# Fitting a minibinder to a helical site on a Desulfobacca protein

A surface that mixes aromatic, aliphatic and charged side chains poses a chemical problem: a binder must cover the greasy parts without crowding them or stranding a charge away from water. The target here is a putative cytoplasmic protein from Desulfobacca, possibly just one domain of it.

Target sequence: MIQKTVEDLAATVLSLDEDGLAKQLKHYKKIMEDFSPTPEWEKAVIAFFLINGVRVKNNLMDAQSRRNNLFQFSQPDPHRQQTRLRVVK

Starting binder, 92 residues: SNNLSDEEAEERRDNRIFMIVLERIMFRLFDELIDLLKDEPDLSNDEVKEIMEKKATESFEKAAREHGKAFTPYQARLAIEKYKAALDVILN

Structure prediction before any mutation:
């Protein structure tokens, strides 16, 4: 069931720290890149949106003092080129 | 276009376009969410969800009209559903 899948993903993703989120994002992006209208692919799309959304939410809370535009750095830890995120801002 | 058939080569190109379009819209929607929360701090979570779900629906449906082969109406519906699910978690 799609609803149960979302609930399971949410529980997992909300329990992860940034390292865990980054690893899961990489995993699901690989699945998404090979488009297939399968439940596994659909789960990967859900996970992709959820993980990126949680990371955005975490950055909002982290920047609550002064760093509203943290994404404009374009390099959270190991990434030198996160241009898509920076360009949006 | 090594030894891939024309059909296989086209599929890989379409998958690449799909990912670019999906990722672009996704980042734009979350950036707009950040701006909405900053610009309208008095909105309830339900009001924010309604606004962002409408924006997501419009964005993904437009992508399906513009990229129909690489970003189909079926894919747009899936993307909208998954965005709504993620948004619900993010705001609650």
């Amino acid at each position: 069931m799609i609803q149960k899948t979302v609930e399971d993903l949410a529980a997992t993703v909300l329990s992860l720290d940034e390292d865990g989120l980054a690893k899961q994002l990489k995993h699901y992006k690989k699945i998404m890149e090979d488009f297939s209208p399968t439940p596994e692919w659909e789960k990967a799309v859900i996970a992709f949106f959820l993980i990126n959304g949680v990371r955005v939410k975490n950055n909002l809370m982290d920047a609550q003092s002064r760093r509203n535009n943290l994404f404009q750095f374009s390099q959270p830890d190991p990434h030198r080129q996160q241009t898509r995120l920076r360009v949006v801002k | 276009s090594n030894n891939l058939s024309d059909e296989e080569a086209e599929e890989r190109r379409d998958n690449r376009i799909f990912m670019i379009v999906l990722e672009r819209i996704m980042f734009r929607l979350f950036d707009e969410l950040i701006d909405l929360l900053k610009d309208e701090p008095d909105l309830s979570n339900d009001e924010v969800k309604e606004i962002m779900e409408k924006k997501a629906t419009e964005s993904f449906e437009k992508a399906a009209r513009e990229h129909g082969k690489a970003f189909t109406p079926y894919q747009a519906r899936l993307a909208i559903e998954k965005y709504k699910a993620a948004l619900d978690v993010i705001l609650n």

All structures and changes in binding described here are computed, not measured. The starting binder has no reliably predicted placement on the target. Each step makes substitutions in the current lead, initially this starting binder, and is compared with it.

## Binder helices 1 and 3

Step 1. Does L22W/Q75L leave binding intact?

Prediction: No, it impairs binding. Helix 1 gains a bulky ring and helix 3 loses a polar amide. Neither version docks convincingly, so contacts cannot explain the difference.

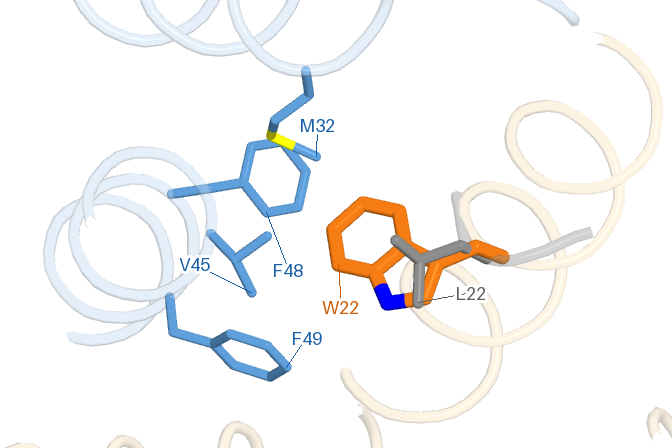
L22W near target M32, F48 and F49, with the old binder laid onto the new pose (old side chain gray, new orange, target residues blue). Each close-up shows one of several predicted models, with close polar atoms joined by dashes; the text counts only contacts that most of the models share.

Step 2. Does I34T/L87V make this a better binder?

Prediction: Yes, a far better one, and it becomes the current lead. A credible pose emerges, with T34 in helix 1 against target L60, while V87 in helix 3 makes no consistent target contact. Both side chains shrink, which may help the helices settle, but neither substitution can be credited alone.

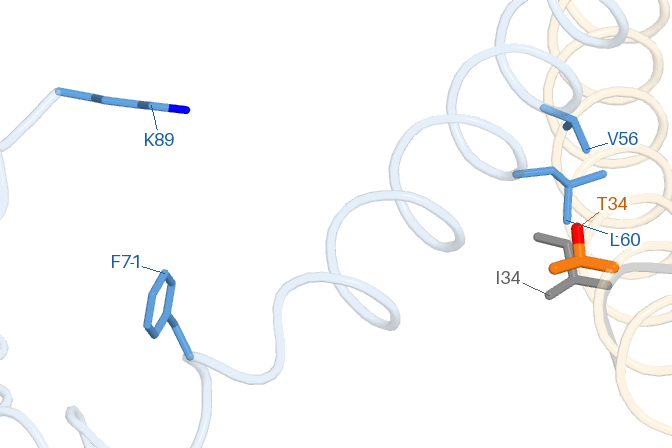
I34T with target V56 and L60.

## The binder's aromatic side chains

Step 3. Following F18M, how does the binder compare with the current lead?

Prediction: It binds far worse. Binder F18, in helix 1, rests against target W41, and with methionine the pose becomes uncertain. A flexible chain probably cannot replace the broad, rigid face that phenylalanine offers tryptophan.

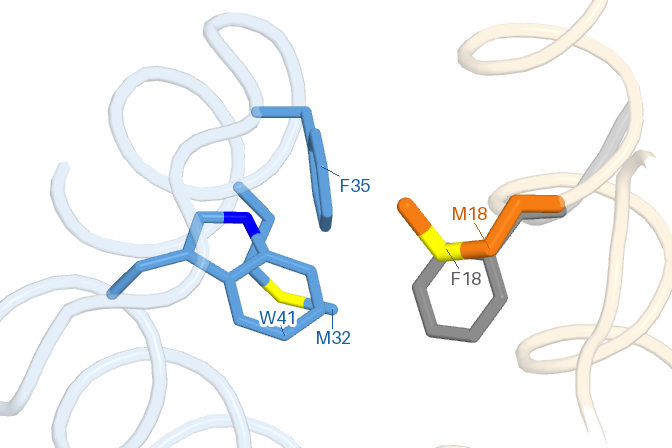
F18M near target M32, F35 and W41, with the variant laid onto the earlier design's pose.

Step 4. Does binding survive L22F/Y83L?

Prediction: No, it suffers badly, and no reliable pose remains. In the lead, binder L22 meets target F48 and F49, and binder Y83 also meets F49. Enlarging one side chain while shrinking the other may spoil the fit around these rings, even though both replacements are hydrophobic.

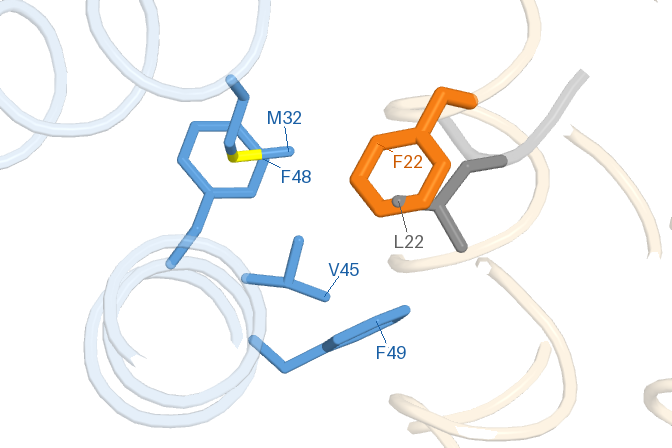
L22F with target V45, F48 and F49.

Step 5. Is the binder improved by F27Y/A79E?

Prediction: No, it is far worse and cannot be placed with confidence. Binder F27 lies against target N52, and binder A79 against target F49. Forcing a larger, charged glutamate against that ring seems the likelier problem, though the tyrosine's new hydroxyl could contribute.

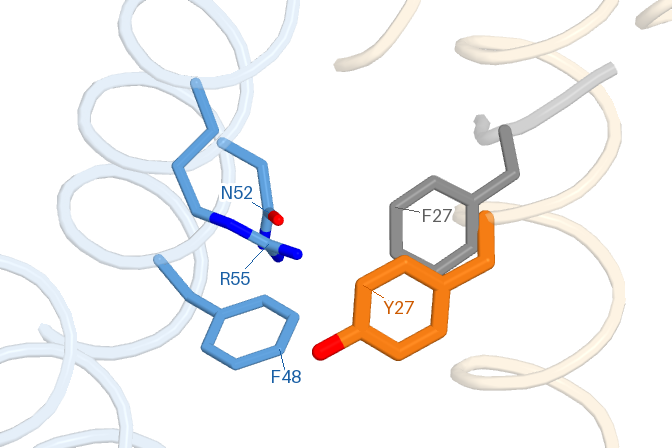
F27Y with target F48, N52 and R55.

Step 6. With F30N/Y74F, how does binding compare with the current lead's?

Prediction: It is far weaker, and the docking is unresolved. Binder F30 covers target N52, G53 and V56, while binder Y74 hydrogen-bonds to target E42. Asparagine offers less cover over the exposed glycine, and phenylalanine lacks the bonding hydroxyl. Either loss could matter.

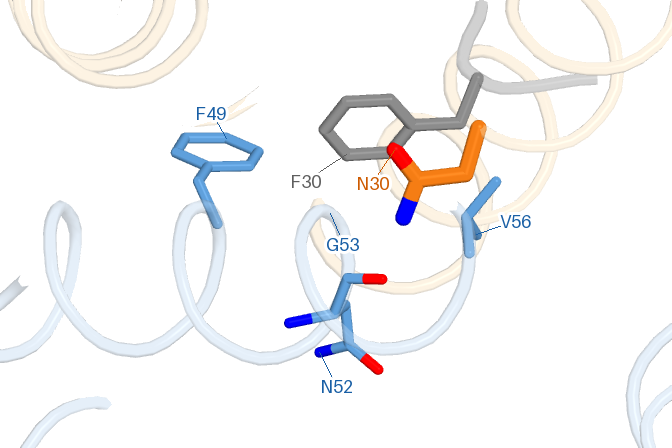
F30N with target N52, G53 and V56.

## Charge and polarity around the interface

Step 7. Does K38E/Q75K leave binding intact?

Prediction: Yes, and it improves it, so both substitutions are carried forward. Binder Q75 only grazes target F35, whereas K75 lies against it, plausibly using lysine's long hydrocarbon stem. Binder position 38 holds no lasting target contact either way, but an indirect effect of its charge reversal remains possible.

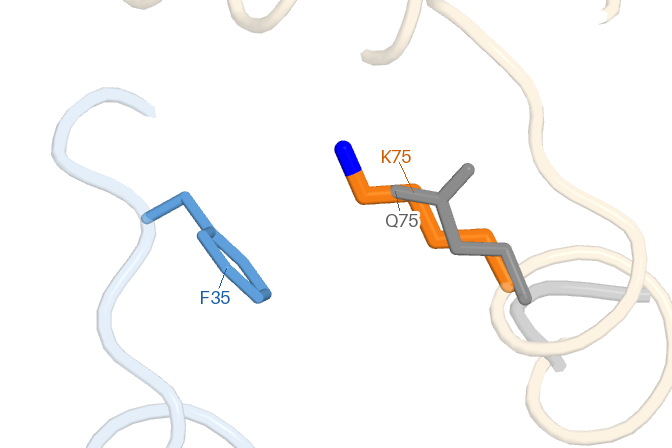
Q75K with target F35.

Step 8. Does E23G/A85W make a better binder?

Prediction: No, a far worse one, without a dependable pose. Binder E23 forms a salt bridge with target K29 and touches F48; glycine can do neither and may loosen helix 1. Binder A85 just brushes target V6 and L50, where tryptophan may not fit.

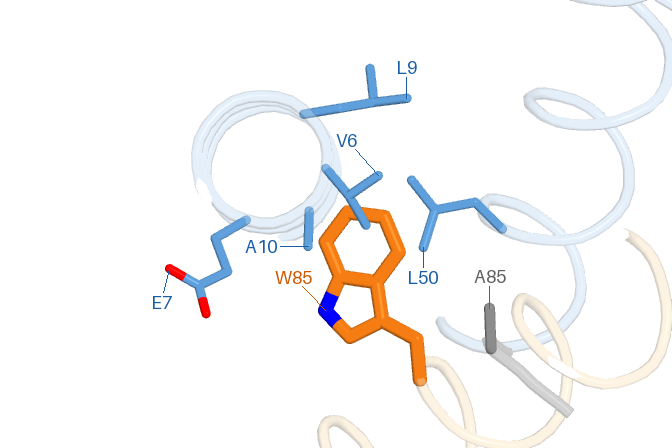
A85W with target V6, A10 and L50.

Step 9. Following R16H/I90E, how does the binder compare with the current lead?

Prediction: It binds far worse, and its placement is doubtful. Binder R16 has no regular target partner, but binder I90 sits against target G53, V56 and K57. Trading that nonpolar cover for a carboxylate is the more obvious suspect, despite the nearby lysine.

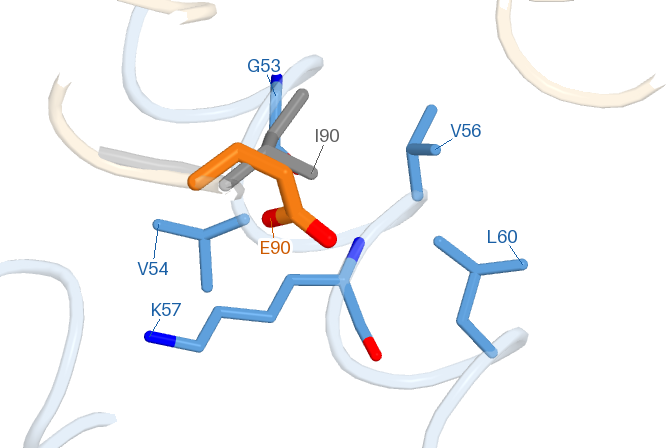
I90E near target G53, V56 and K57, with the variant laid onto the earlier design's pose.

Step 10. Is binding preserved after N15Q/F60L?

Prediction: No, it is severely impaired, leaving no trustworthy pose. Binder N15 nestles against target F35, and F60, in helix 2, reaches target F49. The longer amide might sit poorly beside F35, or the leucine might fall short of F49; this step cannot separate them.

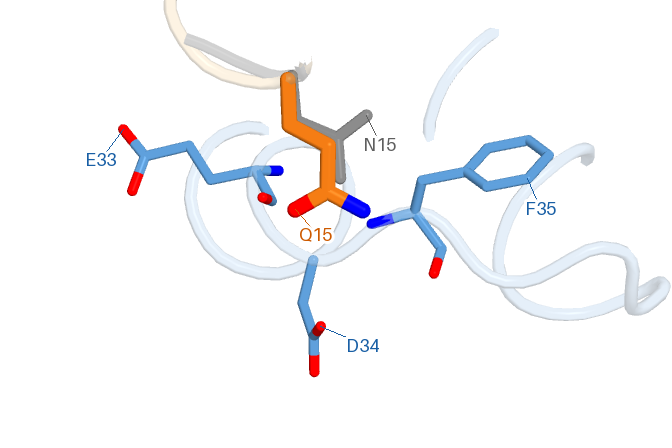
N15Q near target E33, D34 and F35, with the variant laid onto the earlier design's pose.

Step 11. Does F27D improve the binder?

Prediction: No, it makes it worse. The phenylalanine leans on target N52, while the short, charged aspartate finds no stable partner. The lost contact probably contributes, though the binder still docks without it.

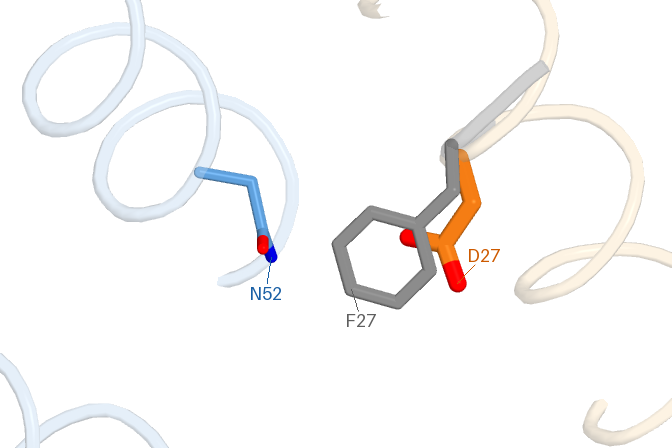
F27D with target N52.

## The surface around target F49 and G53

Step 12. After K82G, how does the binder compare with the current lead?

Prediction: It binds far better and takes over as the lead. Binder K82 presses against target I46 and F49, which glycine hardly reaches. Binder K75 now gains target W41 and binder L78 gains I46, although binder V89 loses target L50 and binder I90 loses K57. Removing a long, charged side chain from a greasy patch seems to let helix 3 reseat, outweighing glycine's usual cost to a helix.

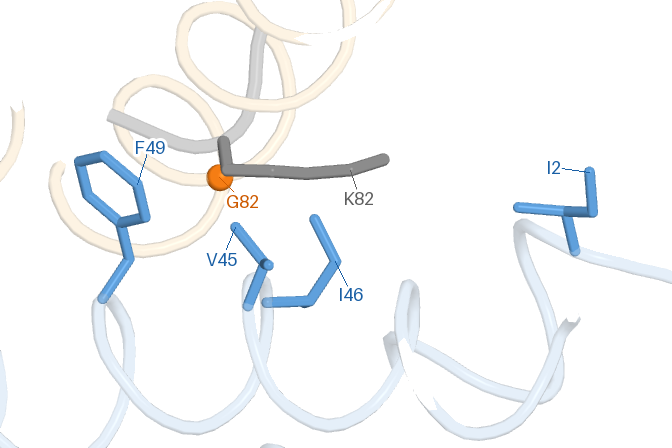
K82G with target V45, I46 and F49.

Step 13. Does M19Q/I90K leave binding intact?

Prediction: No, it impairs it greatly. Binder Q19 keeps methionine's contact with target M32, adds a hydrogen bond to its backbone and touches E33. Binder K90 meets target K57 but gives up isoleucine's hold on G53 and V56. Lost hydrophobic cover and neighboring positive charges may outweigh the new bond, though the glutamine could also carry a cost.

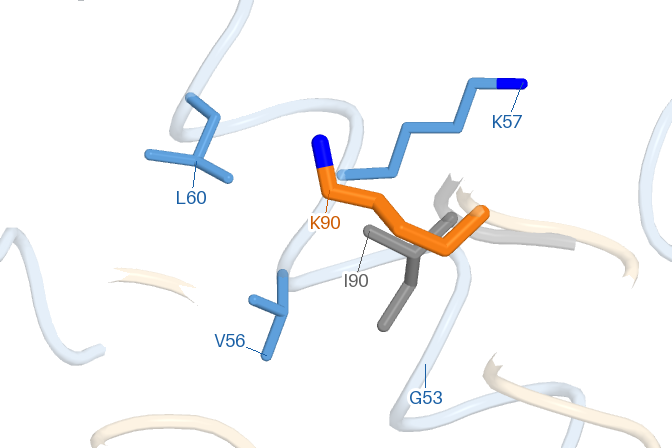
I90K with target G53, V56 and K57.

Step 14. Does A86W make a better binder?

Prediction: No, a far worse one. Binder A86 tucks against target F49, whereas tryptophan spreads over L50, G53, V54 and K57. Some contacts appear elsewhere, but the binder loses E23's salt bridge to target K29, V89's backbone hydrogen bond to K57 and I90's contact with G53. The large ring apparently wedges the binder out of position.

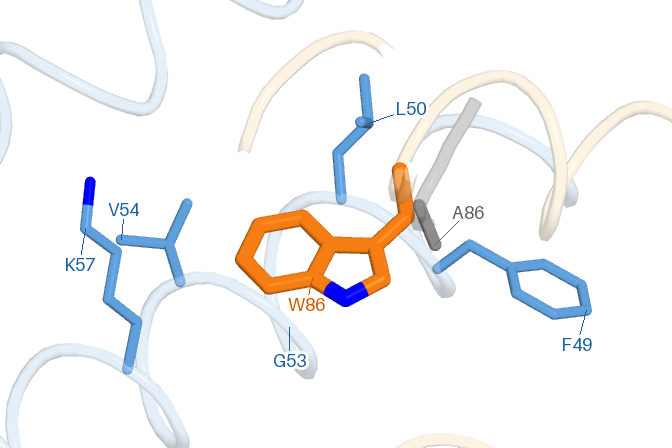
A86W with target F49, L50, G53 and K57.

Step 15. Following E81A/G82M, how does the binder compare with the current lead?

Prediction: It binds far worse. Binder A81 loses glutamate's contact with target I46. Binder M82 fills the space by target I46 and F49, and binder L78 pulls away from target E42 and I46. This echoes K82, suggesting that even uncharged bulk is unwelcome, although E81A may share the blame.

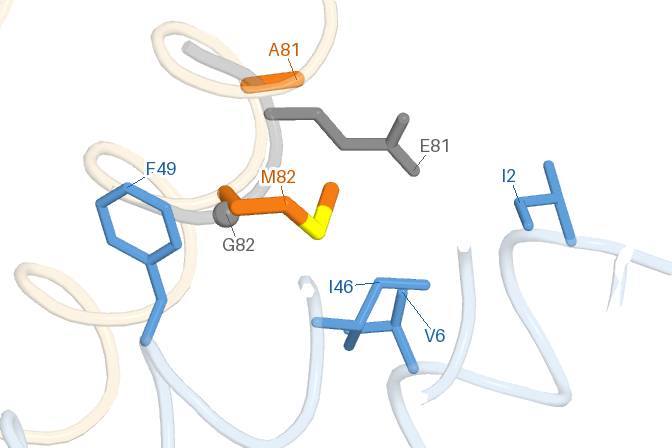
E81A/G82M with target I46 and F49.

Step 16. Does F60L leave binding intact?

Prediction: Yes, essentially untouched, and the current lead stays. Leucine loses the ring's contact with target F49, so that contact looks dispensable. This points toward N15Q as the trouble in step 10, though the lead has changed since then.

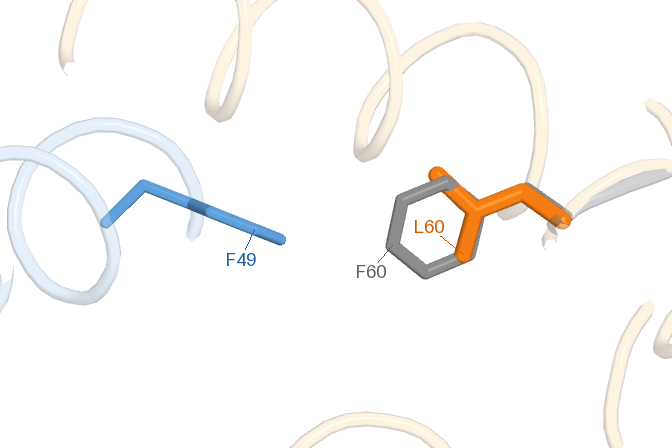
F60L with target F49.

## What this target asks of a binder

The best design comes from step 12 and carries I34T/K38E/Q75K/K82G/L87V. It has a confidently modelled interface and is predicted to bind far better than the starting binder.

Final binder: SNNLSDEEAEERRDNRIFMIVLERIMFRLFDELTDLLEDEPDLSNDEVKEIMEKKATESFEKAAREHGKAFTPYKARLAIEGYKAAVDVILN

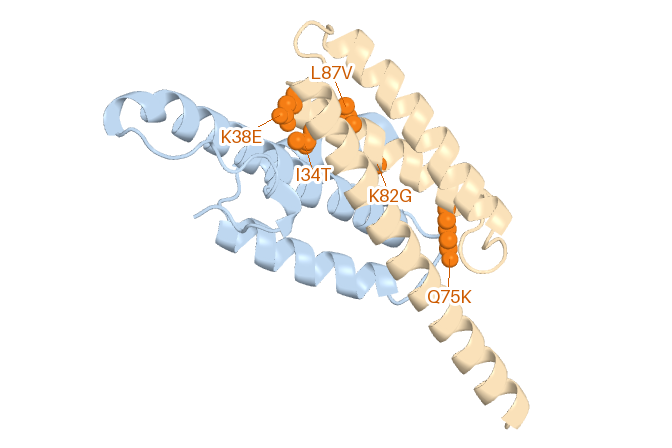
The whole final complex, with the target pale blue, the binder pale orange and side chains that differ from the start as orange spheres.

The predictions favor a close, largely hydrophobic fit by binder helices 1 and 3. Aromatic F18 faces target W41, and F27 lies on target N52. Binder L22, M26 and Y83 gather around target F49, L78 spans target W41 to I46, and F30 and I90 cover target G53 and V56. Where substitutions came only in pairs, individual preferences remain tentative.

At the edges, the modelled interface uses well-placed polar groups: binder E23 pairs with target K29, Y74 bonds to target E42, N15 bonds to the backbone of target E33, and K75 lies along target F35 and W41.

Near target F49, the predictions favor leaving room, with glycine at binder position 82, alanine at 86 and probably alanine at 79. They argue against bulk at these positions, against aspartate at 27 and, less firmly, against either charge at 90.